# Editing a minibinder against an archaeal exosome protein

The target is an exosome protein from Euryarchaeota archaeon.

Target sequence: MADDRFTVRVHVSAVDDVTVLHEALLAWLGEVNVERTSYASHAGPTMLTLSVELRRKADLRRAWSGLDEAALNTLLAEVGERLDDEGGLHFRVDLDRLVAGSVVLAAPGAPRSAKVRCKVAVYPGQTAEERLGAMIAFALQQTR

Starting minibinder: MDYERLLAAAREALEQLRQGKPVRDSYTEYNRERGEPNIAPDLSKLSEEELEDVIAEAERRLAA

The two are predicted to dock like this:
Amino acid sequence: MADDRFTVRVHVSAVDDVTVLHEALLAWLGEVNVERTSYASHAGPTMLTLSVELRRKADLRRAWSGLDEAALNTLLAEVGERLDDEGGLHFRVDLDRLVAGSVVLAAPGAPRSAKVRCKVAVYPGQTAEERLGAMIAFALQQTR
Amino acid sequence: MDYERLLAAAREALEQLRQGKPVRDSYTEYNRERGEPNIAPDLSKLSEEELEDVIAEAERRLAA
Repeated sequence: MADDRFTVRVHVSAVDDVTVLHEALLAWLGEVNVERTSYASHAGPTMLTLSVELRRKADLRRAWSGLDEAALNTLLAEVGERLDDEGGLHFRVDLDRLVAGSVVLAAPGAPRSAKVRCKVAVYPGQTAEERLGAMIAFALQQTR
Repeated sequence: MDYERLLAAAREALEQLRQGKPVRDSYTEYNRERGEPNIAPDLSKLSEEELEDVIAEAERRLAA
């Protein structure tokens, strides 16, 4: 069953304050459930991940509208290049800028990022690229 | 994030902790003075093992 999803994942390193990252996610996404998952690696420190999964149309719109205009323009131009085989759109948000209150794309190779995937329902006569492009374009109209 | 300053601050905090002295978070002070956001944990509240993890991660980031 295809349904809309917007997911954000952050790997929390030893140099990161989990509370600071948790609050940064809430500032971007609103009052959403932030899941903390941890597990011990074989010989290393405990691994911690913060995850958000959004399914409601209003929540997806809020998430998209939080991105700055430059990020939205870049993603709109690059939708086709960022799709996985299942029609999910991938991008990364700069983690330090997010903590500072700006939702911007991470630079290529940047080590500190939040990983985002967005997939939307696609009906007969549509493509994932068209649906995602329309969603991004709608968010752009809200920033103007 | 200024990994050189964080590394120095974490090493200082670890030394203070091992000596039984009050532990300071000089990295948070550094960022506050510069008006920069601070994403790092409060070094004054970390265990010895946690401080060692911060040091190792900062060293890895500087080596990259």

All structures and binding effects described here are computed predictions, not experimental measurements.

Trial 1. Versus the starting design, the first parent, the M1Y/R61S variant is predicted to be a far weaker binder. In the parent, the binder's N-terminal M1 rests against target V15, while its R61, in helix 3, lies near the like-charged target R112. Serine should remove that repulsion, yet the variant cannot be placed reliably on the target. Tyrosine may fit poorly where the flexible methionine sits, but this trial does not separate the edits.

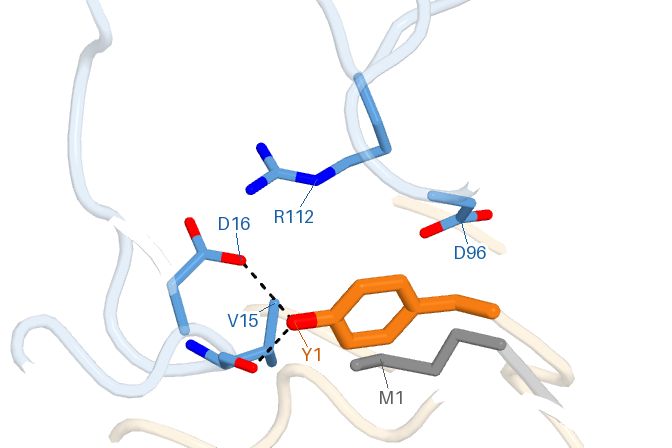
M1Y beside target V15, D16, D96 and R112, with the old side chain gray, the new one orange and target residues blue. The close-ups each come from a single predicted structure, whose polar contacts are dashed; the text counts only contacts that most of the models share.

Trial 2. Compared with the parent, the binder carrying L6A/D42Q/E57R shows a large loss of predicted affinity. In the parent, L6 in helix 1 and E57 in helix 3 both meet target V15, E57 also meets target S13, and loop residue D42 grazes target D17. The variant has no dependable binding arrangement. Alanine may leave the valine underpacked, and arginine reverses a charge at the interface; either could contribute.

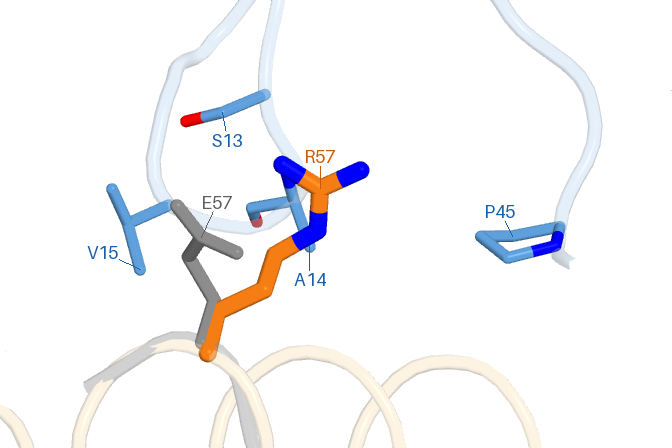
E57R, with the variant laid onto the parent's pose, near target S13, A14, V15 and P45.

Trial 3. The single edit M1I is classed as affinity-reducing in the prediction. With the methionine that lies against target V15 replaced, the binder's placement becomes uncertain. Isoleucine is also hydrophobic, so this position seems to need something more specific, perhaps methionine's long, unbranched, flexible chain. That reading also fits the tyrosine in trial 1.

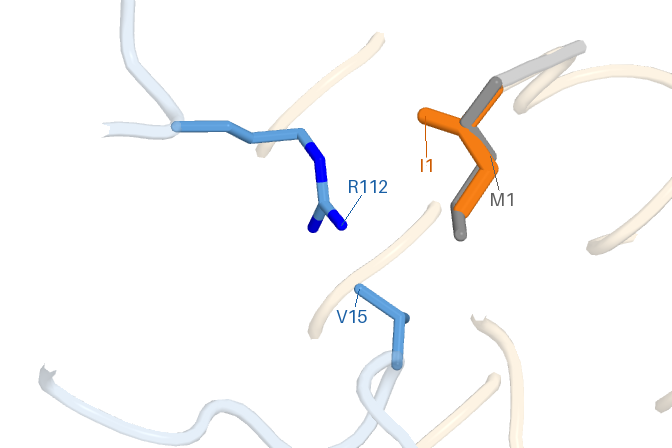
M1I beside target V15 and R112.

Trial 4. Against the target, the L17K/I39S/R61Y form is predicted to perform better than the parent, and it becomes the new parent. Binder Y61 lies against target V15, P111 and R112, replacing a like-charge pairing with an aromatic ring suited to both nonpolar groups and arginine. In the binder's loop, S39 keeps the backbone-to-backbone hydrogen bond with target D17 and the contact with V99, but gives up isoleucine's contacts with L21, L95 and R112. Meanwhile, binder Y3 gains contacts with target P111 and R112, including a hydrogen bond to the arginine. Binder position 17, in helix 1, has no stable target contact in either form. Better surroundings for target R112 plausibly explain the gain, though no single edit can take the credit.

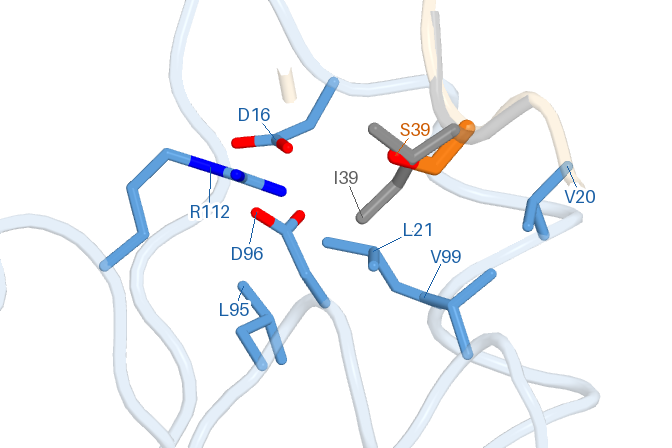
I39S among target D16, V20, L21, L95, D96, V99 and R112.

Trial 5. Versus the parent, the L6A/D53E/V54I variant is expected to be the weaker binder. Binder A6 no longer reaches target V15, although I54 in helix 3 and Y3 now do. Binder position 53 trades its contact with target P45 for a glancing one with A14. Elsewhere, binder Y3, P41 and Y61 lose their packing with target P111, V15 and R112, respectively. New hydrogen bonds from binder S39 to target D16 and R112 apparently do not compensate.

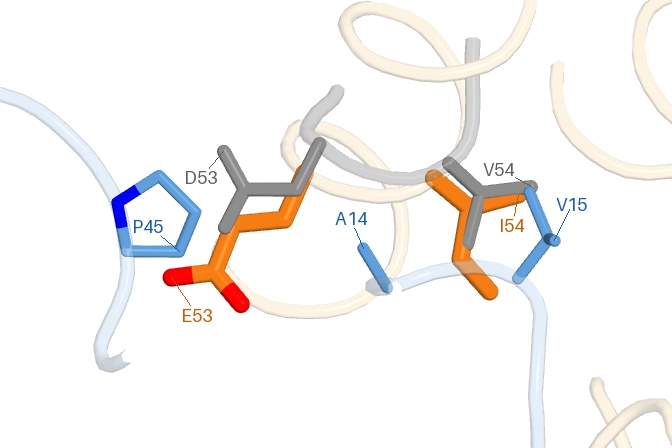
V54I and D53E near target A14, V15 and P45.

Trial 6. Compared with the parent, the binder carrying D53G/E57Q shows a gain in predicted affinity, and both edits are carried forward. Binder Q57 sits against target S13 and V15, as the glutamate does. G53 leaves target P45 and only brushes A14, while binder Y3 loses target P111. These contacts do not explain the gain. Both edits remove negative charge from helix 3, which may suit a target loop containing D16 and D17.

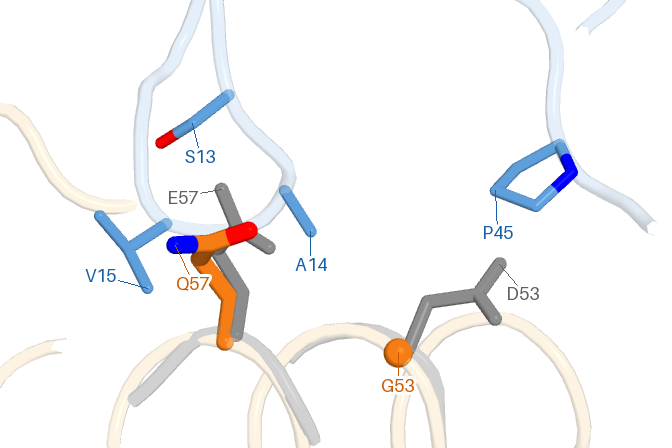
E57Q and D53G near target S13, A14, V15 and P45.

Trial 7. The prediction classes A40V/Q57H as strongly affinity-reducing. Binder H57 keeps target V15 but loses S13, while loop position 40 only grazes target V15 and D17 in either form. Binder P41 gains target D17, but M1 and Y3 both let go of target R112, and Y3's hydrogen bond goes too. The cost may therefore arise partly away from the edited residues.

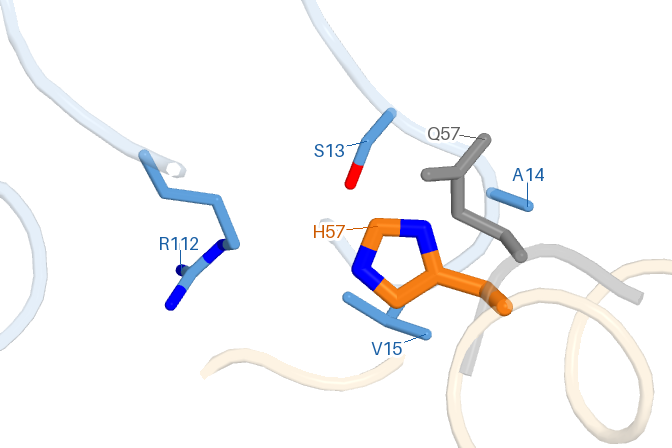
Q57H beside target S13, A14, V15 and R112.

Trial 8. Against the target, the A40V form is predicted to perform on a par with the parent, which is retained. Binder V40 again skims target V15 and D17, and binder P41 again gains D17, but the contacts with target R112 survive. Since A40V alone is about neutral, Q57H is the likely source of the loss in trial 7.

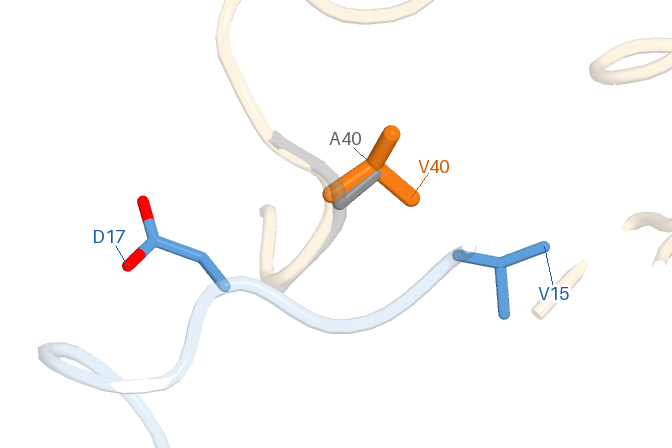
A40V beside target V15 and D17.

Trial 9. Versus the parent, the Y3W/S39I/Y61E variant is modelled as a far weaker binder. Binder W3, in helix 1, touches target V15 and R112 but lacks tyrosine's hydrogen bond to the arginine, and binder M1 loses R112 as well. I39 keeps its backbone bond while exchanging target V20 for L21. The parent's Y61 hydrogen-bonds to target S13 and covers V15, P111 and R112, whereas E61 merely grazes P111. Losing the tyrosines' interactions probably outweighs the gains, which include hydrogen bonds from binder Q57 to target S13 and the A14 backbone.

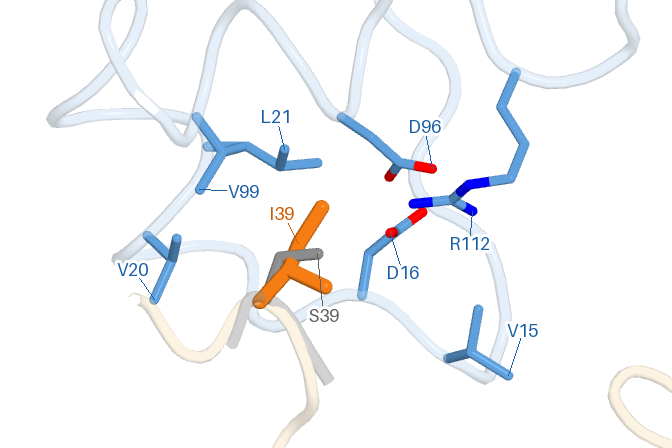
S39I among target V15, D16, V20, L21, D96, V99 and R112.

Trial 10. Compared with the parent, the binder carrying L6Y/P41L/Q57L shows a large drop in computed affinity. All three original residues touch target V15, with P41 also meeting target D16 and Q57 target S13. No convincing complex emerges for the variant. Tyrosine may crowd the valine, removing proline may loosen the binder's loop, and leucine lacks glutamine's polar tip, but these possibilities cannot be told apart here.

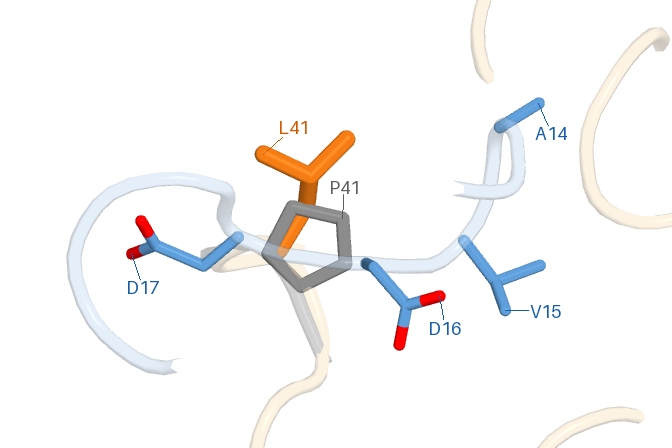
P41L beside target A14, V15, D16 and D17.

Trial 11. G53S is classed as strongly affinity-enhancing in the prediction, and the variant becomes the parent. The edit stands alone, so the credit is clear, but the contacts offer no explanation: both glycine and serine only brush target A14. Serine may steady helix 3, since glycine is a poor helix former, without restoring the original aspartate's charge.

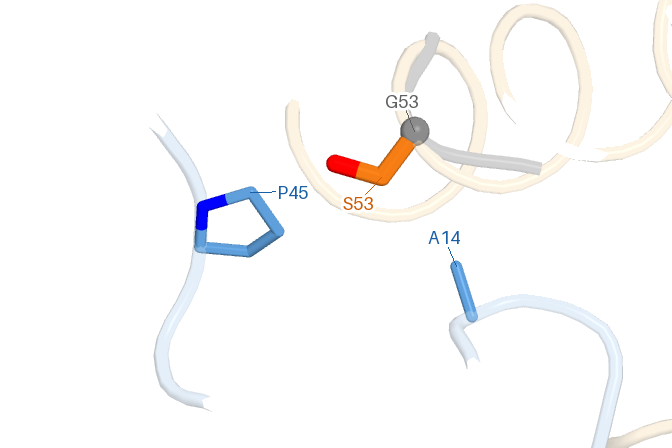
G53S near target A14 and P45.

Trial 12. Against the target, the S39H form is expected to perform worse than the parent. Binder H39 keeps the backbone bond to target D17 and the contact with V99, but trades V20 for D96. Binder P41 also gains target D17. With the backbone bond intact, the side chain is the likely problem: a bulky ring may fit this spot less well than a small hydroxyl.

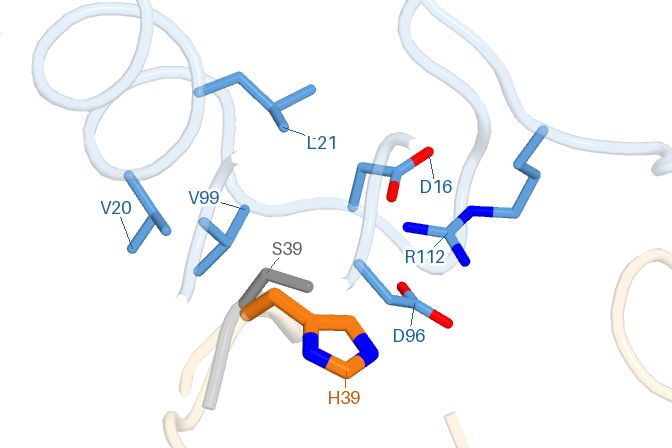
S39H among target D16, V20, L21, D96, V99 and R112.

Trial 13. Versus the parent, the P41H/V54D variant is predicted to bind far more weakly. In the parent, P41 lies against target V15 and D16, and V54 skims target A14 and V15. The variant docks differently: binder H41 forms a backbone hydrogen bond with target A43, while binder D54 touches target S41 and H42 and hydrogen-bonds to H42 and A43. Losing proline's rigidity and placing a charge near nonpolar residues may disfavor the original site. New hydrogen bonds need not mean a better interface.

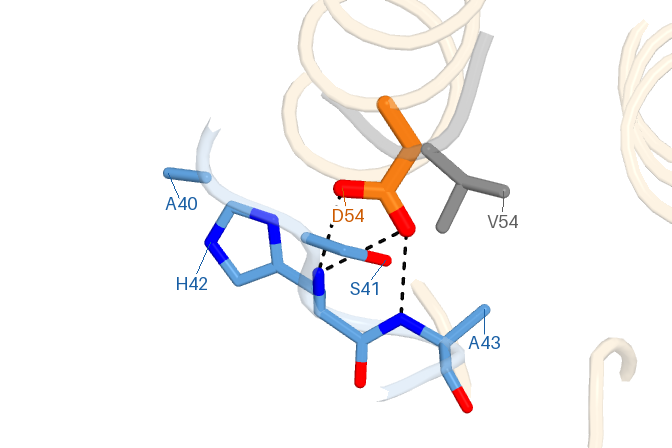
V54D, with the parent laid onto the new pose, near target A40, S41, H42 and A43.

Trial 14. Compared with the parent, the binder carrying N38Q/Q57M/A58G shows a loss of modelled affinity. Binder M57 retains target S13 and V15, loop residue Q38 grazes target V20 and V99, and position 58 stays at the fringe of target V15. Binder S39 even gains hydrogen bonds to target D16 and R112, and binder V54 settles against target A14. The contacts thus leave the loss unexplained. Glycine may destabilize helix 3, or glutamine's amide may be missed.

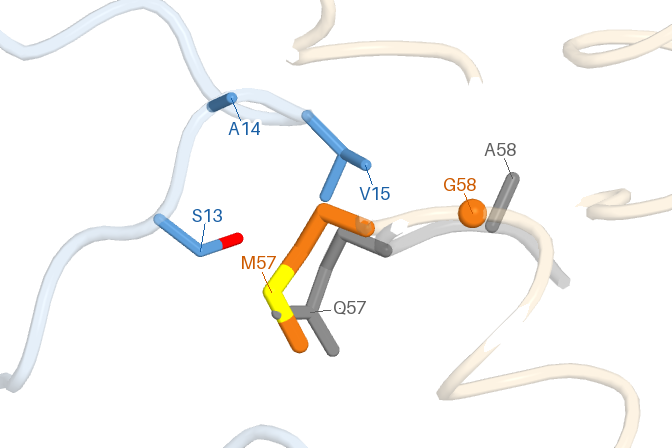
Q57M and A58G beside target S13, A14 and V15.

Trial 15. The prediction classes S39D/Q57E as strongly affinity-reducing. The parent's S39 meets target D17, V20 and V99, and its Q57 meets target S13 and V15, but the variant finds no reliable placement. Both edits add negative charge. Earlier parents dock with E57, so suspicion falls more on D39, which would sit near the target's acidic D16 and D17, although that edit is not isolated.

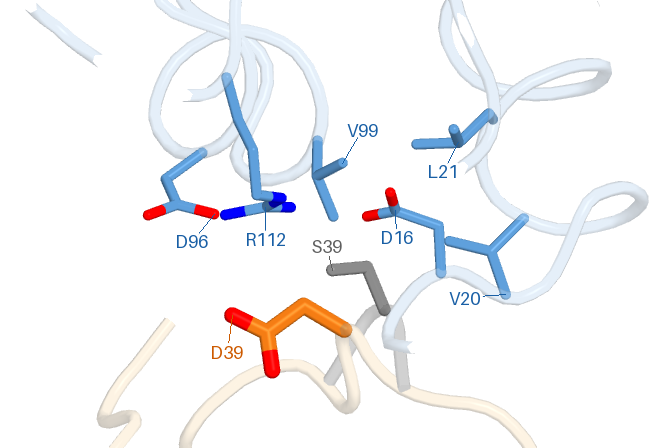
S39D, with the variant laid onto the parent's pose, among target D16, V20, L21, D96, V99 and R112.

Trial 16. Against the target, the M1D/Q57W form is predicted to perform far worse than the parent. The parent's M1 lies against target V15 and R112 and hydrogen-bonds through its backbone to target D96. Aspartate offers little nonpolar surface and may repel D96, while tryptophan may be too large for Q57's place beside target S13 and V15. The variant's bound structure is too uncertain to check either idea.

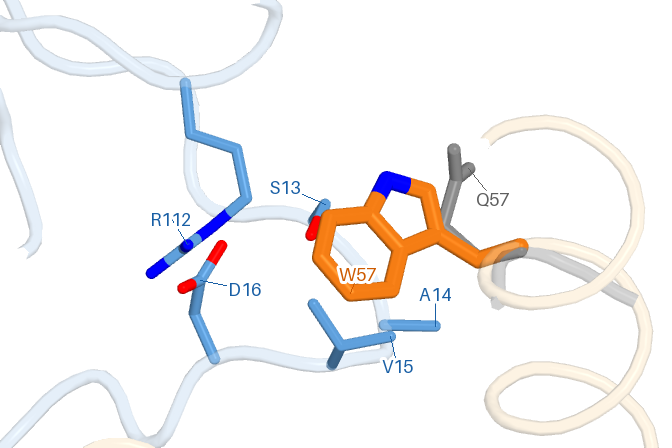
Q57W, with the variant laid onto the parent's pose, near target S13, A14, V15, D16 and R112.

The best design overall comes from trial 11 and carries L17K/I39S/D53S/E57Q/R61Y relative to the start. It is predicted to bind far better than the starting design, with a confidently modelled interface.

Final sequence: MDYERLLAAAREALEQKRQGKPVRDSYTEYNRERGEPNSAPDLSKLSEEELESVIAQAERYLAA

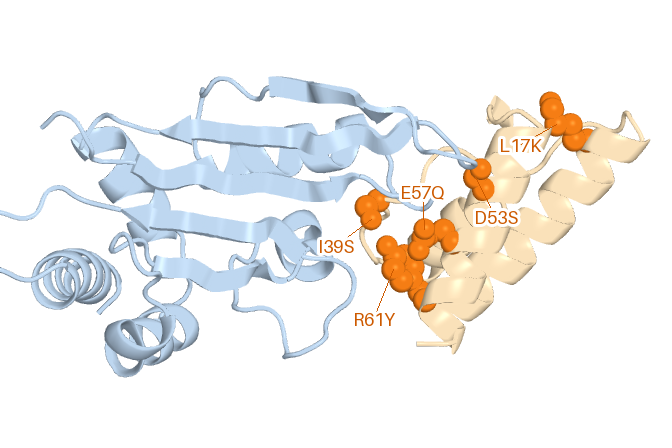
The whole final complex, with the target pale blue, the binder pale orange and side chains that differ from the start as orange spheres.

The predictions favor a binder that surrounds target V15 and engages target R112. Binder M1, L6, P41, Q57 and Y61 gather around the valine, while M1, Y3 and Y61 meet the arginine. The preferred side chains are a flexible methionine at 1, a nonpolar leucine at 6, proline at 41 and a neutral amide at 57. Tyrosines at 3 and 61 combine packing with hydrogen bonds to target R112 and S13, respectively. In the binder's loop, P37 rests on target A100, and a small, uncharged serine suits position 39, whose backbone pairs with target D17. Serine is also favored at 53, despite its minimal contact.

The predictions disfavor isoleucine at 1, histidine at 39 and probably rings at 57. With less certainty, because these edits come in combinations, they argue against shortening L6, replacing P41 or either interface tyrosine, putting a positive charge at 61, and adding acidic residues at the interface.